# Shaping an antibody Fv against a Corallococcus WGR domain-containing protein

The target is a WGR domain-containing protein from Corallococcus, and the sequence used may be just one domain of it. The site consists mainly of β-strands, along with neighboring loops.

Target sequence: MSHFLANEALRSVVLYHPKPTEGWRYAVYTRKGGILDGRLLDSTPSTSFDEAQARMEQKLVELFGRPSTLRWEETSPGWWTGEALDGEA

Starting Fv: VH: EVQLVESGGGLVQPGRSLRLSCAASGFTFSKFAMHWARQVPGKGLEWVSGINIYGDVTEYADSVKGRFAMSRDNAKNSLYLEMNSLRTEDTALYYCAKPAGPLLWGGGLGMDVWGQGTTVTVSS VL: DIQMTQSPSSLSASVGDRVTITCRASQSIDDNLSWYQQKPGKAPKLLINSADYLQSGVPPWFSGSGSGTDFTLTISSLQPEDFATYYCQQSLSFPLTFGQGTKVEIK

The two are predicted to dock like this:
């Protein structure tokens, strides 16, 4: 799959464990209201947030065809939201 | 402390409208999907509606679809339910509820905070 | 819609008894199942997420099990404070649906 979301703009991504015994899942929100969800198949229950975040950001490059800059926040235990930063640097 | 406080319930005649509000505090409201549920006194729980973190995706139980409209104002930490064309079977205690995580559906999304509820009575 | 059927509708038990409540989904919901406790005049309290994940502050004598269509809430040693109605809920697909409830009475 080469850049399935290339014509979309990232709004945010949710990265989470449903419970401590599972690997990570994600939900990607686009600015036009699209949602793409899935599992980080290469993650395990022991994968840290920092590693899951790095893998998720790699996945976002694959999906959008370009890097994304995100501000991450733990919105509840085991649930993280990355908000897209859209500004020009 | 995470809190949800409902208001706007009351006694109304069938066919009329009411607007419920839910004031949220103690968490980042704009980062969580939100739900309404209801309960007829002495009866079970019924899910009514849900709304995503942006307010642009809403879902409804079949019994209220087309009559109820859910919305949110993230700047005011407030959730709303506009109830139109009310029927006697809409009589219930209405709760707003927050899921354990930010998503509207899926695993690990049981509702971990509920308000005290606001009573709606639809009667002639 | 996914129907959630709880069994039994009510039961009476003594303090210290092992209590088992079942919930059956009309189609597979994997582990997208939560359990709630509700005491008279109070809002529901979330006990268990994801079929078996006990929530913070919930007593250790509660446990959940199951996946697919058949789920169980177990109270391994019933305490006086566990008098309540218990509900299951699926979160796999809209509309979200609750079971009809199981009322647990202490003898």
């Amino acid at each position: 799959m080469s850049h399935f979301l290339a014509n979309e703009a990232l709004r945010s991504v949710v990265l989470y464990h449903p419970k401590p015994t599972e690997g990570w899942r994600y939900a990607v929100y686009t600015r036009k209201g699209g949602i793409l969800d899935g599992r980080l198949l290469d993650s395990t229950p022991s994968t840290s947030f920092d590693e899951a975040q790095a893998r998720m950001e790699q996945k976002l490059v694959e999906l959008f065809g370009r890097p994304s800059t995100l501000r991450w926040e733990e919105t509840s235990p085991g649930w993280w939201t990355g908000e897209a930063l859209d500004g020009e640097a | 402390e995470v809190q949800l406080v409902e208001s706007g319930g009351g006694l109304v005649q069938p066919g009329r409208s009411l607007r419920l509000s839910c004031a949220a505090s103690g968490f980042t409201f704009s980062k969580f999907a939100m739900h309404w549920a209801r309960q007829v006194p002495g009866k079970g729980l019924e899910w009514v509606s849900g709304i995503n973190i942006y307010g642009d995706v809403t879902e409804y139980a079949d019994s209220v679809k087309g009559r109820f409209a859910m919305s949110r104002d993230n700047a005011k930490n407030s959730l709303y339910l506009e109830m139109n064309s009310l029927r006697t079977e809409d009589t219930a205690l209405y709760y707003c509820a927050k899921p354990a995580g930010p998503l509207l559906w899926g695993g690990g999304l049981g509702m971990d905070v509920w308000g005290q509820g606001t009573t709606v009575t639809v009667s002639s | 819609d996914i129907q959630m059927t709880q069994s039994p509708s009510s039961l009476s038990a003594s303090v210290g008894d092992r209590v088992t409540i079942t919930c059956r989904a009309s189609q597979s919901i994997d582990d997208n199942l939560s359990w709630y406790q509700q005491k008279p005049g109070k809002a529901p309290k979330l006990l268990i997420n994801s079929a078996d994940y006990l929530q913070s502050g919930v007593p250790p004598w509660f446990s959940g099990s199951g996946s697919g269509t058949d789920f169980t809430l177990t109270i391994s040693s019933l305490q006086p404070e566990d008098f309540a109605t218990y509900y299951c809920q699926q979160s796999l697909s809209f509309p979200l649906t609750f079971g009809q409830g199981t009322k647990v009475e202490i003898k």

Nothing here has been made or assayed: all structures and outcomes are computed. Heavy- and light-chain residues carry the prefixes H: and L:, and target residues have none. Numbering runs sequentially along each chain, without an antibody numbering scheme. Each mutant is built on and compared with the current lead, initially the starting Fv.

## The middle of CDR-H3

The first mutant has proline in place of H:Leu104, which makes no consistent contact with the target. The substitution is predicted to be advantageous, and this mutant becomes the current lead.

H:Pro104 packs against Val14 and Tyr29, and the pose shifts. H:Trp105 gains contact with Tyr29, H:Pro102 meets Thr75 as H:Phe32 leaves it, H:Tyr54 moves its hydrogen bond from Ser12 to Glu83, and H:Lys31 loses its salt bridge to Glu83. Proline restricts the backbone, so it may hold the loop in a shape that suits this hydrophobic patch.

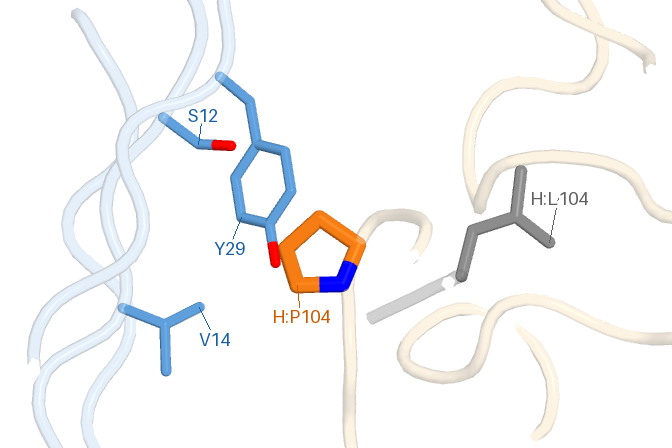
Proline in place of H:Leu104 near Ser12, Val14 and Tyr29, with the old side chain in gray (overlaid on the new pose), the new one in orange and target residues in blue. In every panel, a dashed line is a polar contact in that particular model; the discussion ignores those that don't recur across predictions.

## CDR-H2 and CDR-H1

H:Tyr54 now lies against Arg11 and hydrogen-bonds to Glu83. Aspartate in its place is predicted to destabilize the complex greatly. H:Asp54 forms a salt bridge with Arg11, but this apparently cannot repay the loss of the ring's packing and the bond to Glu83.

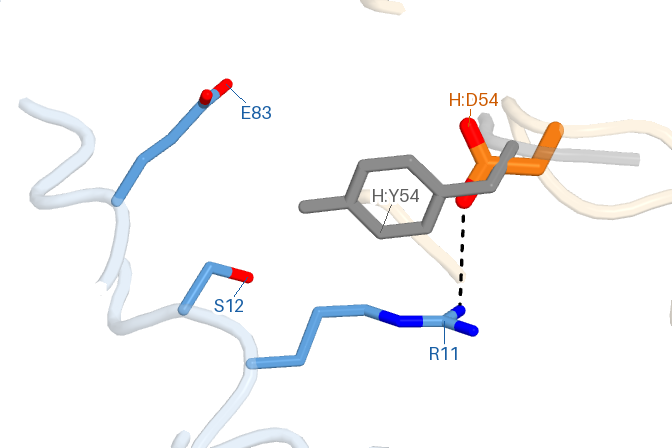
Aspartate in place of H:Tyr54, with Arg11, Ser12 and Glu83.

With histidine in place of H:Tyr54, a smaller ring faces the same partners, Arg11 and Glu83. Predicted affinity is much lower. Histidine still packs on Arg11 but makes no bond to Glu83, suggesting that tyrosine's reach matters.

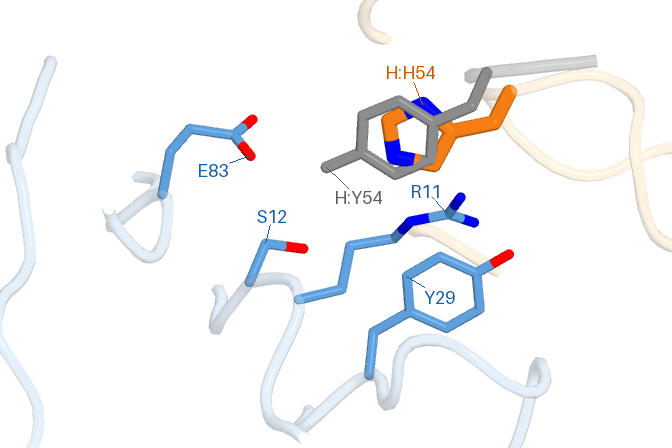
Histidine in place of H:Tyr54, with Arg11, Ser12, Tyr29 and Glu83.

Nearby, H:Val57 rests against Gly33. Lysine in its place is predicted to be tolerated, with no clear gain. The lysine only grazes Gly33, while the H:Lys31–Glu83 salt bridge and the H:Tyr54–Ser12 hydrogen bond return. Valine's contact seems to matter little, and the current lead stays.

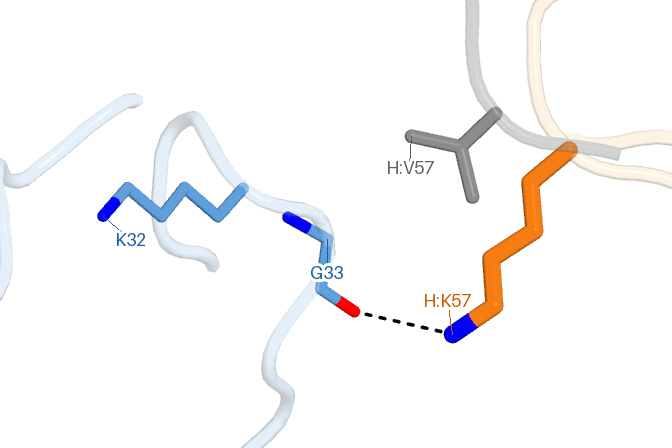
Lysine in place of H:Val57, with Lys32 and Gly33.

Another mutant has methionine in place of H:Ile53, which just brushes Glu83. Predicted affinity is essentially unchanged, so isoleucine is retained. Methionine is equally peripheral, which may explain the tie, although the same two bonds to Glu83 and Ser12 reappear.

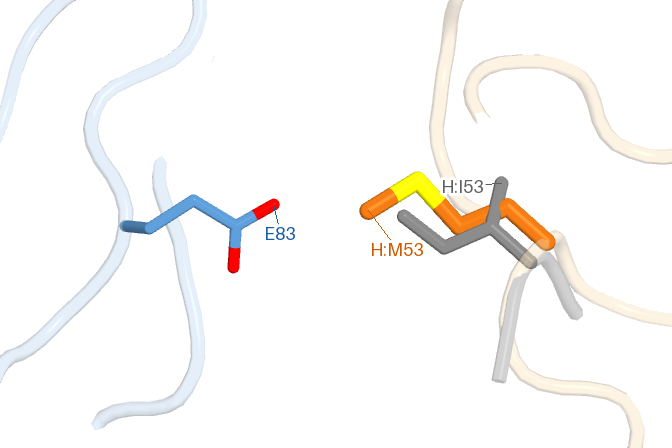
Methionine in place of H:Ile53, with Glu83.

In CDR-H1, H:Lys31 forms a salt bridge with Glu73 and packs on Thr75. Arginine in its place is predicted to be neutral and is not adopted. It preserves both contacts and also pairs with Glu83. Either positive side chain appears sufficient, perhaps because exposed salt bridges compete with water and an extra one adds little.

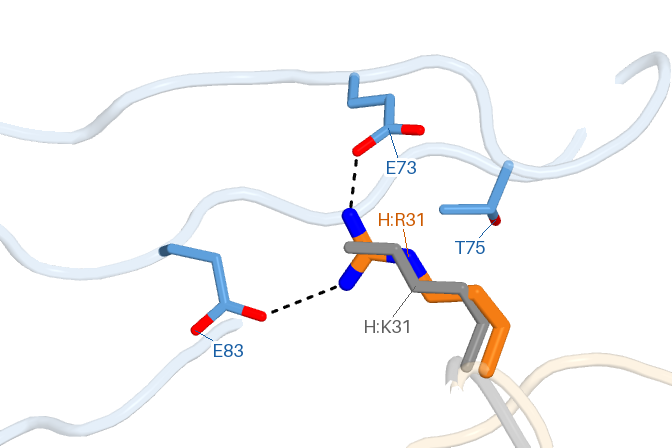
Arginine in place of H:Lys31, with Glu73, Thr75 and Glu83.

## CDR-L2 and the heavy-chain loops

On the light chain, L:Tyr53 packs against the target's loop residues Lys19 and Pro20. Arginine in its place is predicted to be severely damaging. The mutant has no reliable modelled pose, so its contacts are unknown. Plausibly, a flat ring suits proline and lysine's aliphatic stem, whereas arginine brings a like charge toward Lys19.

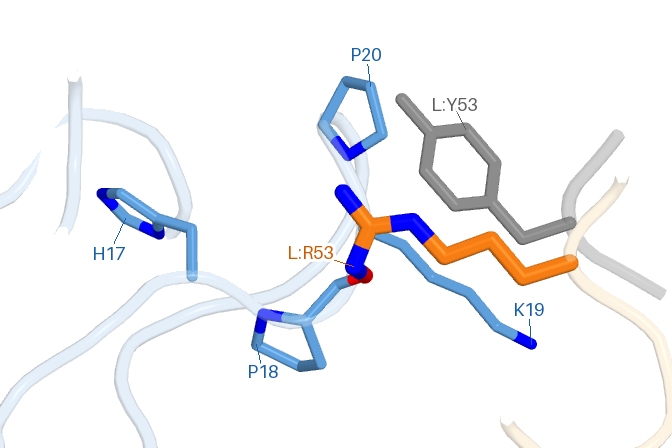
Arginine in place of L:Tyr53, with His17, Pro18, Lys19 and Pro20.

Back in CDR-H2, arginine in place of H:Tyr54 puts a positive charge where tyrosine spans Arg11 and Glu83. Predicted affinity falls sharply, and the binder cannot be placed with confidence. Arginine could in principle pair with Glu83, but it lacks the aromatic ring and might repel Arg11.

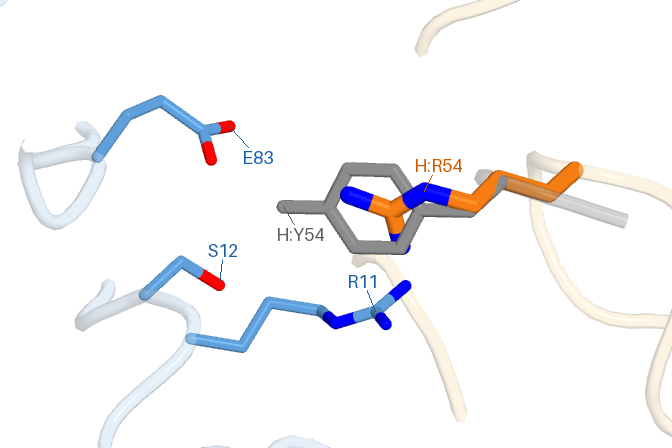
Arginine in place of H:Tyr54, with Arg11, Ser12 and Glu83.

In CDR-H3, the next mutant has phenylalanine in place of H:Pro104, which sits on Val14 and Tyr29. This is predicted to destabilize the complex strongly, and the pose becomes uncertain. Since both leucine and phenylalanine fare worse than proline, compactness or backbone constraint probably matters more here than hydrophobic bulk.

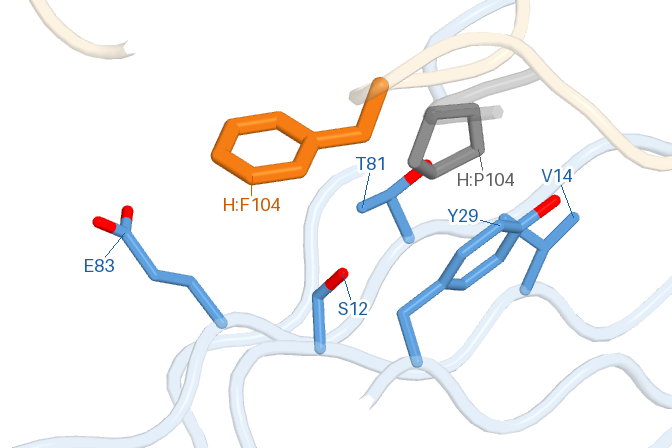
Phenylalanine in place of H:Pro104, with Ser12, Val14, Tyr29, Thr81 and Glu83.

Leucine in place of H:Tyr54 presents a purely aliphatic side chain to tyrosine's partners, Arg11 and Glu83. It is predicted to be highly damaging, and no trustworthy pose emerges. Taken together, the substitutions here suggest a need for a large ring with a polar tip, though none cleanly separates those two features.

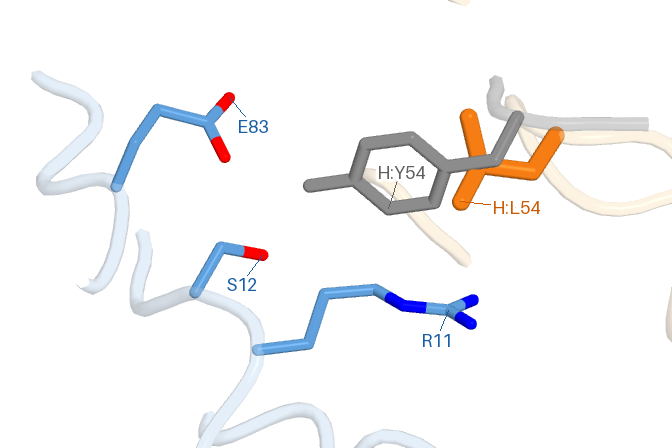
Leucine in place of H:Tyr54, with Arg11, Ser12 and Glu83.

Glutamate in place of H:Lys31 reverses the charge of a residue that pairs with Glu73 and packs on Thr75. Predicted affinity is lower. The Thr75 contact survives, but H:Glu31 now sits near the like-charged Glu73. That repulsion and the lost salt bridge likely outweigh gains elsewhere, where H:Leu103 meets Tyr16 and L:Ser50 packs on and hydrogen-bonds to Lys19.

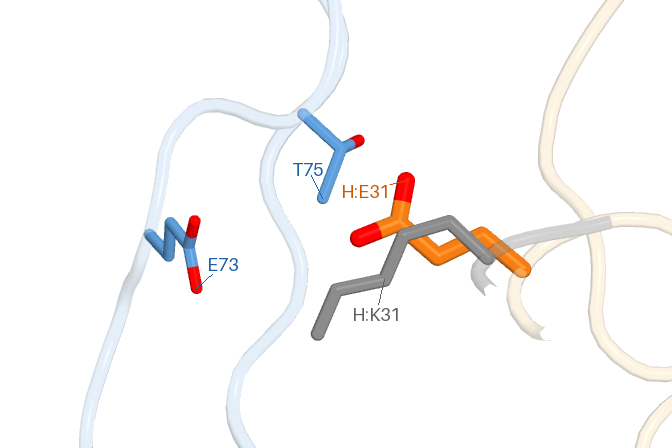
Glutamate in place of H:Lys31, with Glu73 and Thr75.

## CDR-L1, CDR-H3 and CDR-L3

In CDR-L1, L:Asn32 has no persistent contact with the target. Tyrosine in its place is predicted to stabilize the complex greatly, and the mutant takes over as the current lead, carrying H:Pro104 with it. L:Tyr32 hydrogen-bonds to Arg25. The longer side chain probably spans a gap that asparagine leaves open.

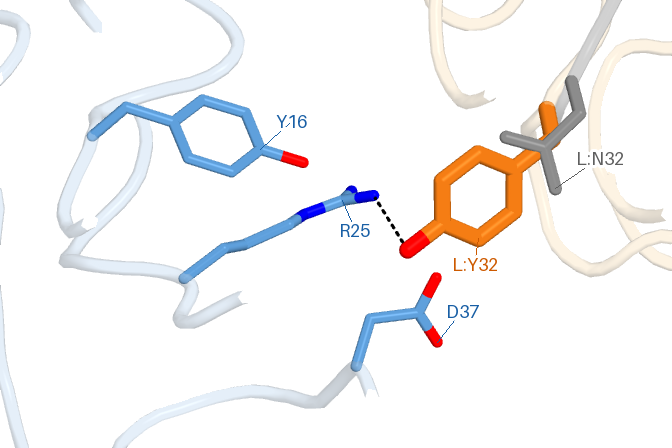
Tyrosine in place of L:Asn32, with Tyr16, Arg25 and Asp37.

H:Leu109, in CDR-H3, packs against Trp79. With isoleucine in its place, predicted affinity is higher, and this substitution joins the current lead. Isoleucine packs on the same tryptophan, so the contacts do not explain the gain. Its branching near the backbone may give a snugger fit or a steadier loop.

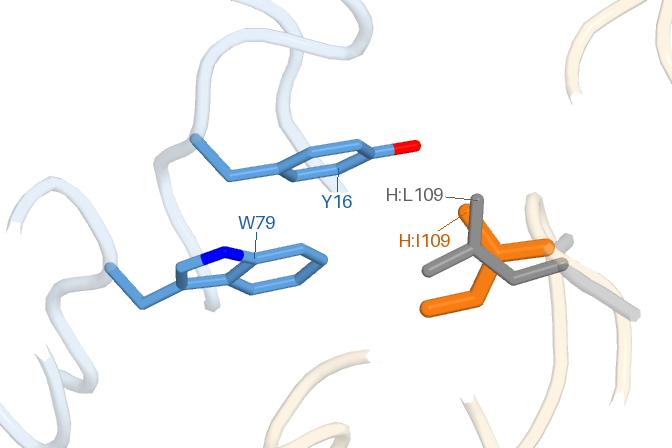
Isoleucine in place of H:Leu109, with Tyr16 and Trp79.

In CDR-L3, L:Leu92 makes only glancing contact with Asp37. Aspartate in its place is predicted to be tolerated without benefit, so leucine stays. L:Asp92 finds no lasting partner, while the H:Gly107 backbone gains a hydrogen bond to Tyr16. Position 92 seems to lie at the margin of the interface.

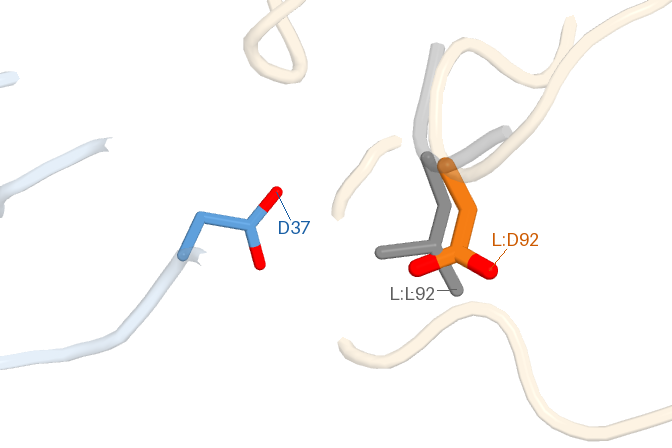
Aspartate in place of L:Leu92, with Asp37.

Phenylalanine in place of L:Asp30 changes a CDR-L1 residue that forms a salt bridge with Arg39. The substitution is predicted to be damaging and is not kept. The ring makes no stable target contact, so the likely cost is a charge pair lost with nothing to replace it.

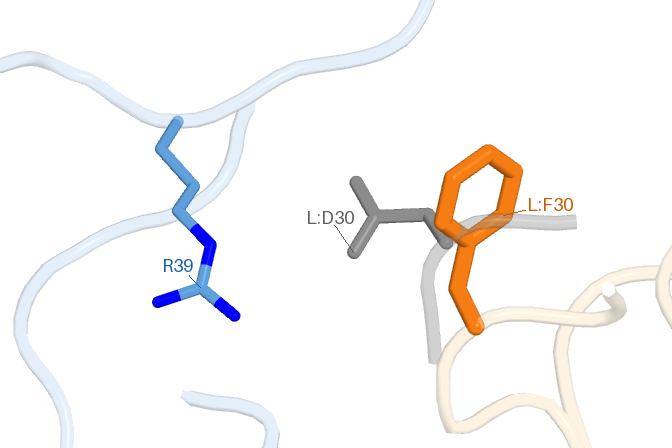
Phenylalanine in place of L:Asp30, with Arg39.

## The assembled interface

The best design overall combines H:Pro104, L:Tyr32 and H:Ile109. Its predicted affinity is much higher than that of the starting Fv, and its interface is modelled with confidence. In this model L:Tyr32 packs on Asp37, while Arg25 pairs with L:Asp31, so the tyrosine's hydrogen bond may not be the whole reason for its benefit.

Final Fv: VH: EVQLVESGGGLVQPGRSLRLSCAASGFTFSKFAMHWARQVPGKGLEWVSGINIYGDVTEYADSVKGRFAMSRDNAKNSLYLEMNSLRTEDTALYYCAKPAGPLPWGGGIGMDVWGQGTTVTVSS VL: DIQMTQSPSSLSASVGDRVTITCRASQSIDDYLSWYQQKPGKAPKLLINSADYLQSGVPPWFSGSGSGTDFTLTISSLQPEDFATYYCQQSLSFPLTFGQGTKVEIK

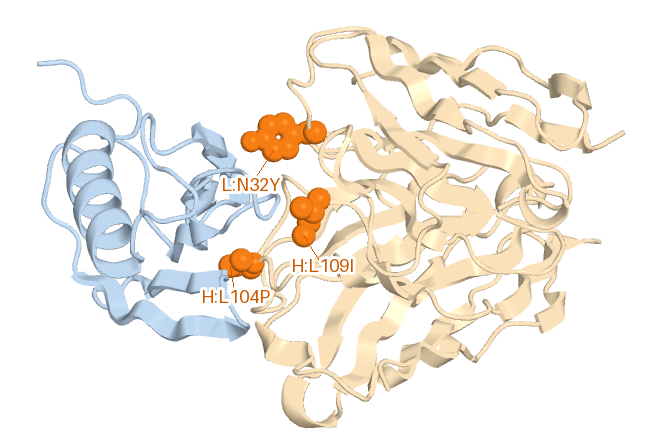
The whole final complex, with the target in pale blue, the binder in pale orange and the side chains that differ from the start as orange spheres.

## What this target wants

At the center, the predictions favor a close-fitting hydrophobic CDR-H3, with proline at H:104 against Val14, Tyr29 and Thr81, and isoleucine at H:109 against Trp79. H:Pro102, H:Leu103 and H:Trp105 add packing in the model, though they were never varied.

Around this core, they favor tyrosine at H:54 for Arg11 and Glu83, at L:53 for Lys19 and Pro20, and at L:32 near Arg25 and Asp37. They also favor complementary charges: lysine or arginine at H:31 facing Glu73, and aspartate at L:30 facing Arg39. H:53, H:57 and L:92 accept the substitutions tried, without predicted gain.

The predictions argue against bulky side chains at H:104, a negative charge at H:31, arginine at L:53, phenylalanine at L:30, and giving up H:Tyr54, even in exchange for a new salt bridge.